The target was a bacterial GIY-YIG domain-containing protein.

Target sequence: MPIEDYYSKSESANVTFGPKQLRFSAALVKKYDLSNYKHARIGIDSELRRIYFAFQESGGPGIAKFWGRAEKKSGSKNIAMGSIYSDYDWLAPMQKEKDPAKRQFELEVIDPLDTEIYPKYKYFVTVGYAWAPDRNFHDESNYPEEPGVYRLKKDGEVVRIGETNNLSRRLKDHLKDFHGEVDTFDFEIVANDEERKAEQKRLFETFRANVGRLPKLNPQAS

Starting minibinder sequence: MTRPELIRQLTAISQDYAGRIEKGESAEEAIRLFREYYQRSKEAAAAGLPSLPPADQQFARGYLRQSQAALLHALERRLRALRR

Modelled complex:
Amino acid sequence: MPIEDYYSKSESANVTFGPKQLRFSAALVKKYDLSNYKHARIGIDSELRRIYFAFQESGGPGIAKFWGRAEKKSGSKNIAMGSIYSDYDWLAPMQKEKDPAKRQFELEVIDPLDTEIYPKYKYFVTVGYAWAPDRNFHDESNYPEEPGVYRLKKDGEVVRIGETNNLSRRLKDHLKDFHGEVDTFDFEIVANDEERKAEQKRLFETFRANVGRLPKLNPQAS
Amino acid sequence: MTRPELIRQLTAISQDYAGRIEKGESAEEAIRLFREYYQRSKEAAAAGLPSLPPADQQFARGYLRQSQAALLHALERRLRALRR
């Protein structure tokens, strides 16, 4: 008697980033009854790291085609990424990612009672790490034992940007050094060292473009 | 009201609700808590922003957007955890 591995045979309902396209699995198309739509309106929110979607029959300027190989309702569908990967640098890692599990995301439904973008979009995916809410800097129980990128703040102003392989250890060191100069912090969990350093560099570049200098508590020669 | 006072008020609201959303026992409770946060943060901003100089208003609006985004992500993380 041959041994038979038992796995769920159904494809997961997910959105997959490909080199040139965004693929909506057949299970996803069935789950949300998307087979009858030929087009998608796409919105990008770089602060939330989200791609938003509204599916529709009609095309138009700026409206993407939402196409599949099969005419049957069980087929997967695609949206061409066009220049999106080059226009939004936080998406570039998804284009290069070889592990399918790391470039697959659950399609989420926008709460209809919230956000300025709800009237236009219904679905979204979140790509990458999201900022945690601001936490009290003087309460060490708030310090995660995780690798990440962080921002130290005083009255909402970012005063330090950093990265570390251990947020708890780094924040305890900063608590000793910056007593009275920091009241809150936020962070993103970023396990990969290269991604973490690239994210810190992006945050410095954005801060310098907006403010004209590095944050006050960062070494200025770095 | 001054910018530091408004930012402290907005921060206090976000910290209170973030903790409660992260511990929400049901999807309905977590969503209700987020809706309360969103309304209260908008009300606090609406009350405090008119008394600020234009540059401080711009700063405070940016801070509010970032807080709202972080709280929305916290809600979504909780909803995923509850669906397991």

All structures and binding effects described here were computed rather than measured.

The first mutant combined Q66E and R77M, and their predicted effect on binding was detrimental. In the starting design, which served as the baseline, Q66 grazed target E47, R151 and K153, while R77 made no lasting contact. The mutant could not be placed confidently, so the loss had no structural explanation.

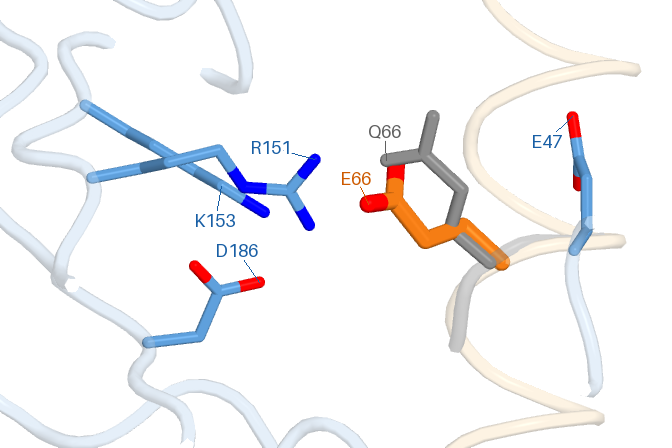
Q66E near target E47, R151, K153 and D186, with the old side chain gray, the new one orange and target residues blue. Each close-up shows one of several predicted models, with close polar atoms joined by dashes; the text counts only contacts that most of the models share.

The I31T and F59T mutant was predicted to associate less readily than the baseline. I31 lay off the interface, but F59, in the third helix, rested against target G156 and E157. A small, polar threonine would probably cover less of that loop, although no reliable pose was obtained.

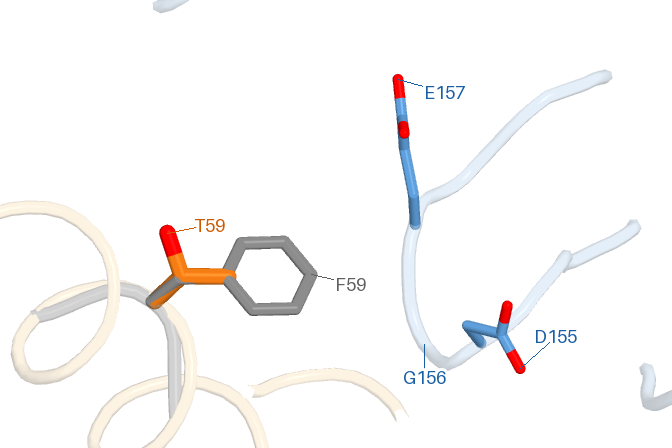
F59T, overlaid on the earlier pose, beside target D155, G156 and E157.

For F34H with A69R, the modelled outcome was a loss. F34 had no stable contact, whereas A69 sat against target L48. The mutant's position was uncertain, but a long, charged arginine may have fitted poorly where a methyl group had met a leucine.

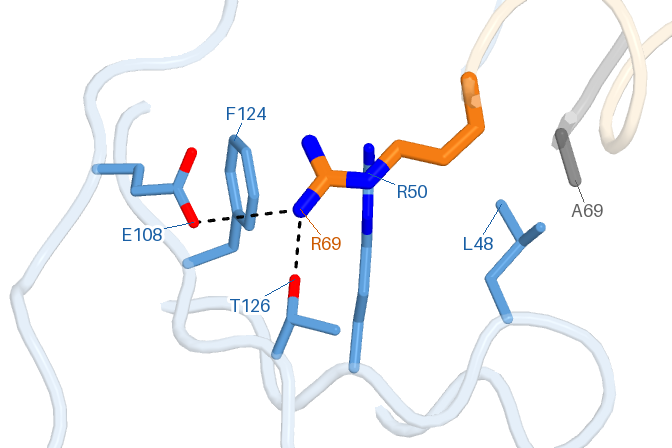
A69R with target L48, R50 and E108.

Q15M and E76V greatly improved predicted affinity and formed the new baseline. In the first helix, Q15 had only brushed target D134, R135, N136 and T184; methionine packed against the first three. Its flexible, nonpolar side chain plausibly lay along this loop without needing hydrogen-bond partners. V76 gave up the salt bridge from E76 to target R50 and made no replacement contact. That bridge thus appeared dispensable, though neither mutation was tested alone.

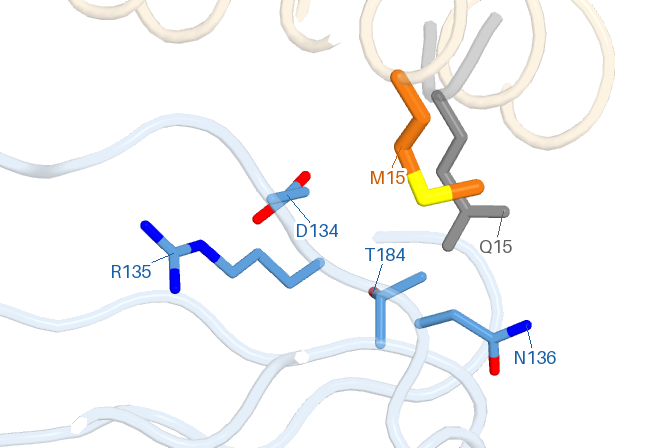
Q15M beside target D134, R135, N136 and T184.

The computed effect of R65W and H73Y was unfavorable. R65 had formed a salt bridge with target D45, whereas tryptophan packed against target R49 in a shifted pose. Tyrosine at 73 lay against target A130, as histidine had. Losing a positive charge near an acidic residue may have contributed.

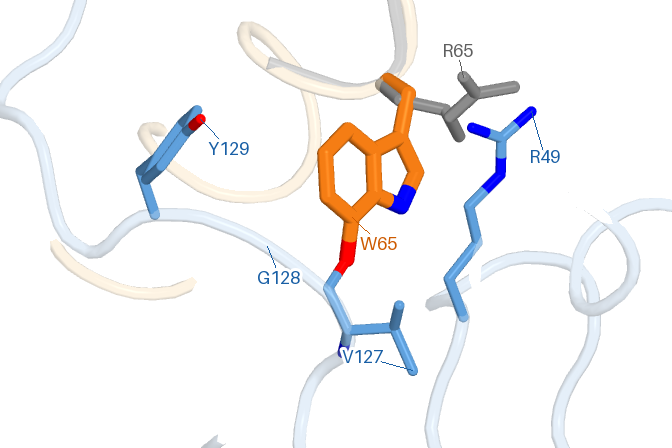
R65W with target R49, V127, G128 and Y129, the old binder overlaid on the new pose.

A mutant carrying K23R, Q66E and R77M was expected to associate more readily, and all three mutations were retained. Q66 had hydrogen-bonded to target E47; glutamate instead formed a salt bridge with target R151, despite lying near the like charge of E47. Positions 23 and 77 made no persistent contact before or after. Q66E and R77M had fared worse in the first mutant, so their value apparently depended on context, whether the added R23 or the inherited M15 and V76.

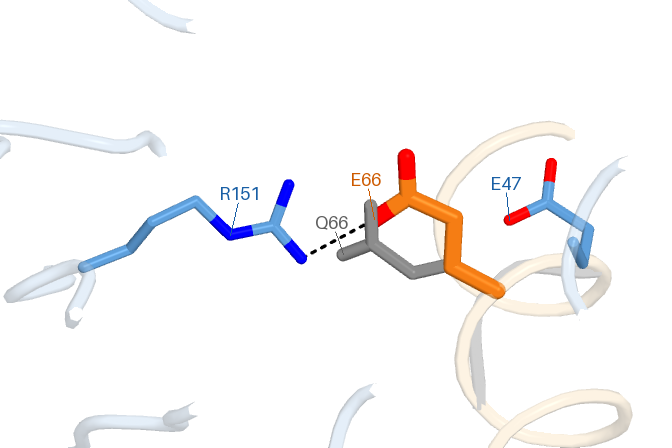
Q66E with target E47 and R151, the old binder overlaid on the new pose.

P4E, E22A and F59L produced a large predicted loss, with no dependable pose. P4 had packed against target D155, E22 had skimmed target R135, and F59 had covered target G156 and E157. Glutamate at 4 may have been repelled by D155, and leucine lacked the broad ring of phenylalanine.

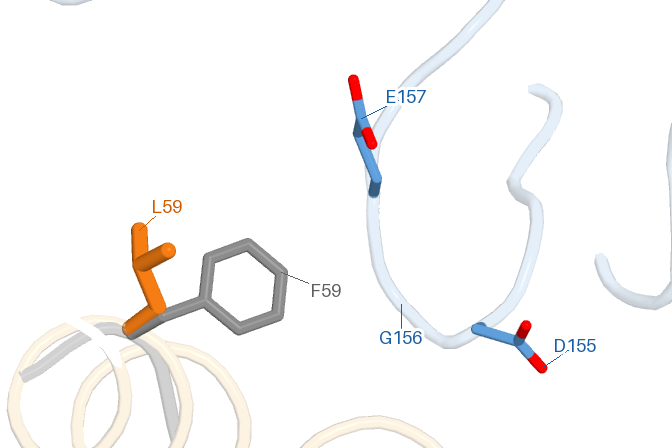
F59L, overlaid on the earlier pose, near target D155, G156 and E157.

P4V and R35I strengthened modelled affinity and were carried forward. Valine preserved the packing against target D155, and neither residue at 35 held a steady contact. The gains arose in the third helix, where Q58 packed against target E116, R61 hydrogen-bonded to the backbone of target L113, and R65 met target L48. The mutations may have altered how the helices sat, but their own contacts did not explain the improvement.

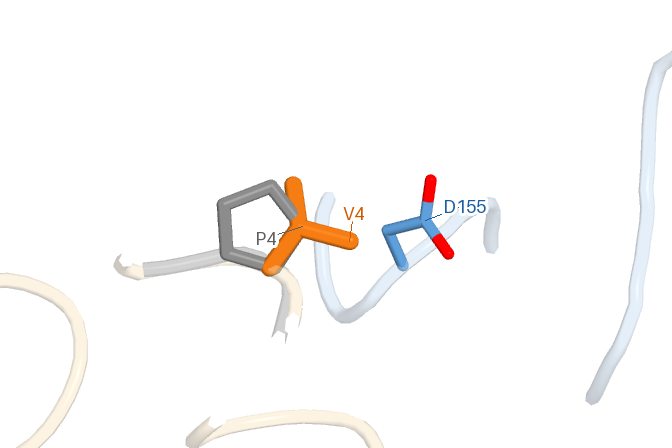
P4V beside target D155, the old binder overlaid on the new pose.

The effect of I35R and V76E, both returns to starting residues, was predicted to be detrimental. R35 gained a hydrogen bond to the backbone of target E4, while E76 did not recover its salt bridge. An extra hydrogen bond therefore did not ensure a better design, and the contacts left the loss unexplained.

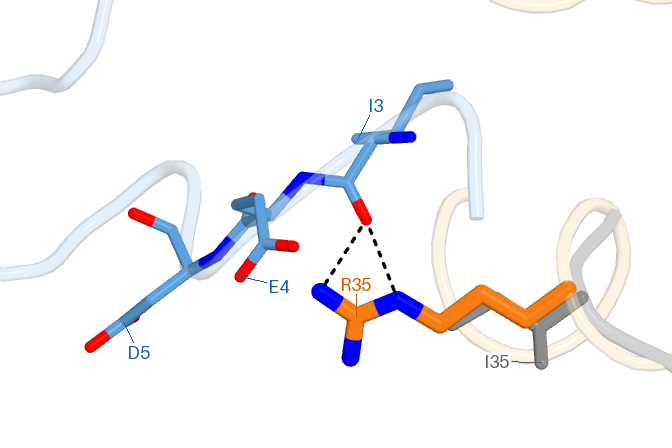
I35R near target I3, E4 and D5.

The Y38F and L72N mutant was computed to associate far less readily. Y38 had lightly touched target D111, whereas phenylalanine packed against target L113 and D114. At 72, a faint contact with target E108 gave way to one with R50. The binder shifted, separating M15 from target D134 and R135, and Q58 from target E116. These losses seemingly outweighed the new packing.

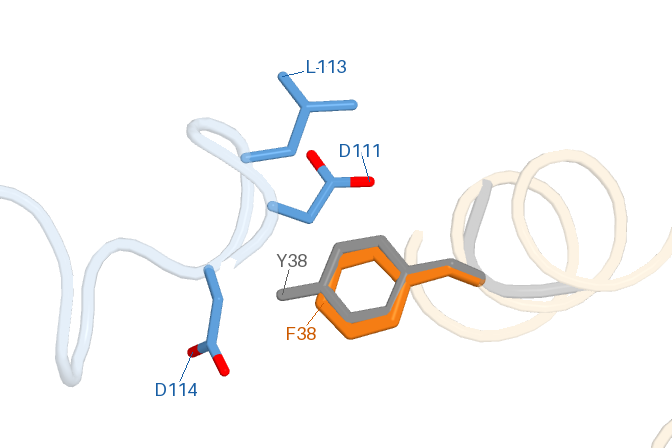
Y38F with target D111, L113 and D114, the old binder overlaid on the new pose.

Relative to the baseline, E66M with L72K gave a large predicted loss. E66 had packed against target L48 and paired with target R151, although acidic target D186 was close; L72 had only grazed target E108. No trustworthy pose emerged, but methionine could not have supplied the salt bridge.

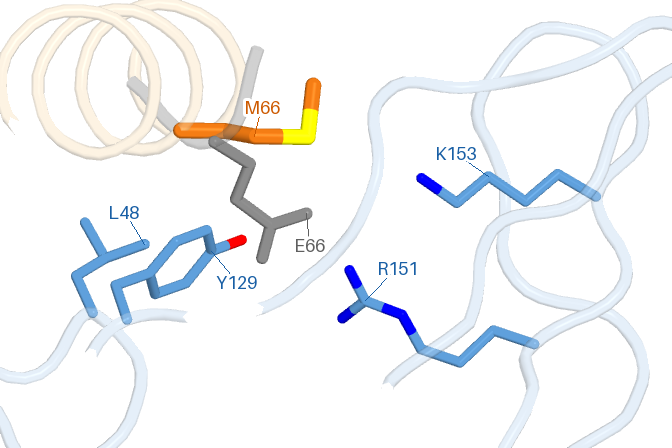
E66M, overlaid on the earlier pose, among target L48, Y129, R151 and K153.

I31V and E66Q sharply weakened predicted affinity. V31 made a marginal new contact with target L113, and Q66 merely brushed target R151 and K153. In the shifted pose, K42 formed a salt bridge with target E116, and R65 with target D45 and E47, but the contacts acquired with P4V and R35I disappeared. Since glutamine is nearly the shape of glutamate, the result suggested that the charge at 66 helped position the helix, though I31V may have contributed.

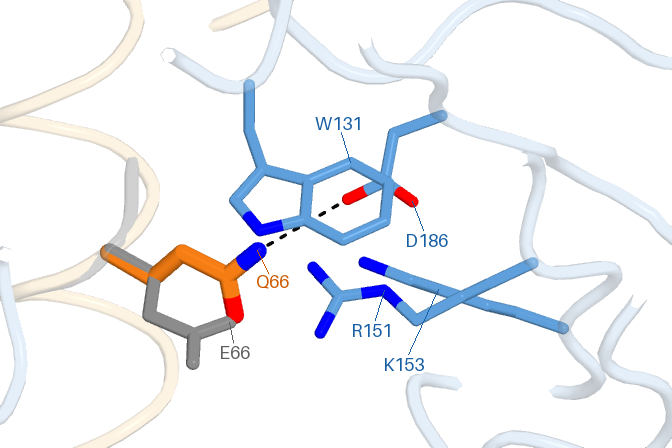
E66Q with target W131, R151, K153 and D186, the old binder overlaid on the new pose.

The modelled effect of R61E, Y63Q and E66K was strongly detrimental, and the pose was unresolved. R61 had hydrogen-bonded to the backbone of target L113, while Y63 had hydrogen-bonded to target D134 and packed against target G156. Beyond removing the tyrosine ring, the mutations would have set a negative charge near an acidic loop and a lysine near target R151, both likely sources of repulsion.

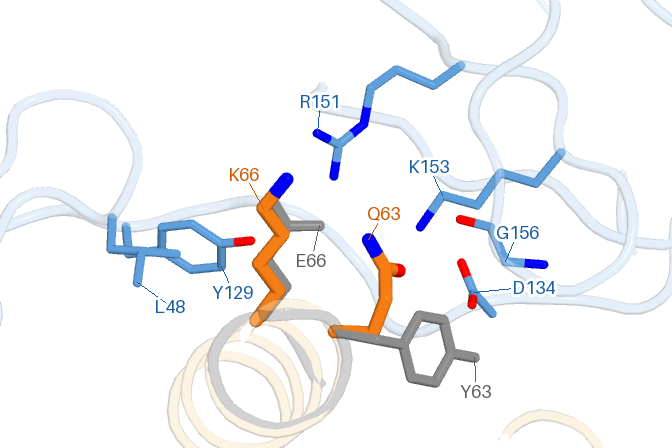
E66K and Y63Q, overlaid on the earlier pose, near target L48, D134, R151 and G156.

The K42E, F59W and A70E mutant was predicted to associate much less readily and could not be positioned reliably. K42 had rested against target D111, which glutamate might repel, and A70 against target P133, which offered no complementary charge. Tryptophan may have fitted target G156 and E157 less well than phenylalanine. Smaller and larger replacements for F59 had now all accompanied losses, though never in isolation.

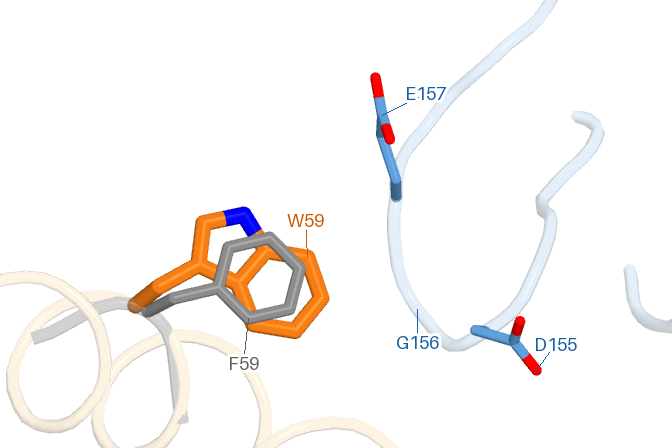
F59W, overlaid on the earlier pose, beside target D155, G156 and E157.

For R8Y, A18W and L71F, the computed outcome was a large loss, again without a credible pose. Tyrosine could not reproduce the salt bridge between R8 and target D155. A18 and L71 had both packed against target P133, and two aromatic rings may have crowded that proline.

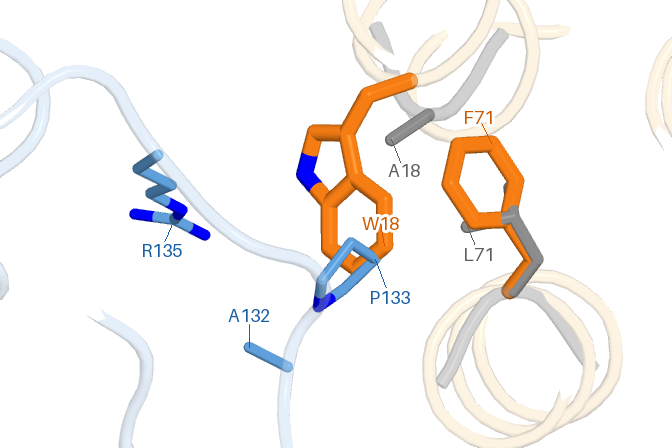
A18W and L71F, overlaid on the earlier pose, around target A132, P133 and R135.

A70I, L71R and H73I greatly reduced expected affinity and left the pose uncertain. A70 and L71 had lain against target P133, while H73 had packed against target A130 and hydrogen-bonded to the backbone of target Y129. Isoleucine could not form that side-chain bond, and the added bulk and charge probably suited the proline poorly.

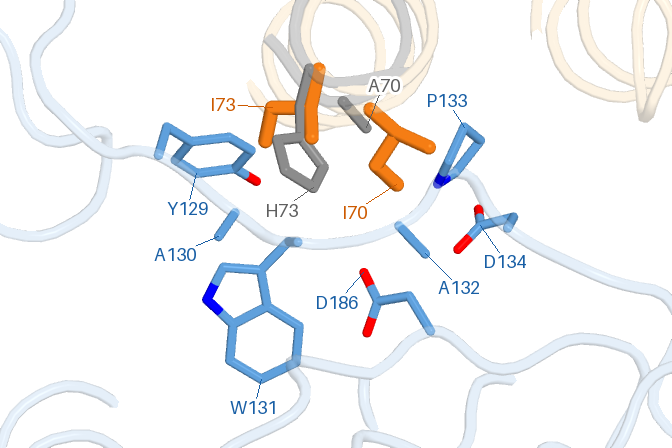
A70I and H73I, overlaid on the earlier pose, along target Y129 to D134.

The best design overall carried P4V, Q15M, K23R, R35I, Q66E, E76V and R77M. It had a confidently modelled interface and was predicted to bind far better than the starting design.

Final sequence: MTRVELIRQLTAISMDYAGRIERGESAEEAIRLFIEYYQRSKEAAAAGLPSLPPADQQFARGYLRESQAALLHALVMRLRALRR

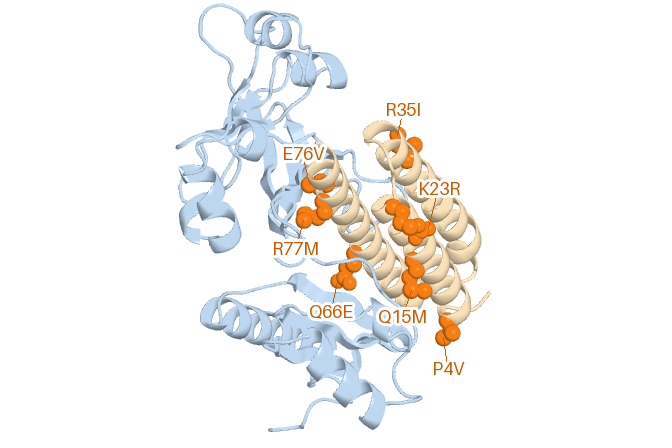
The final complex, with the target pale blue, the binder pale orange and side chains differing from the start as orange spheres.

Although mutations were always tested in groups, the predictions favored a consistent interface along the first and third helices. Target P133 was best met by alanines at binder positions 18, 70 and 74 and leucine at 71, with M15 along the adjoining D134 and R135. Small A69 and hydrogen-bonding H73 suited target Y129, while the rings of F59 and Y63 covered target G156, the tyrosine also bonding to D134. Favored charges were glutamate at 66 for target R151, arginine at 8 for target D155, and K42, R61 and R65, alongside polar Q58, for the acidic loop from target D111 to E116. Nonpolar residues were preferred at 4, against D155, and at 35 and 76, off the interface. The predictions argued against crowding P133, replacing F59, removing or reversing these charges, and gaining new contacts at the cost of the established pose.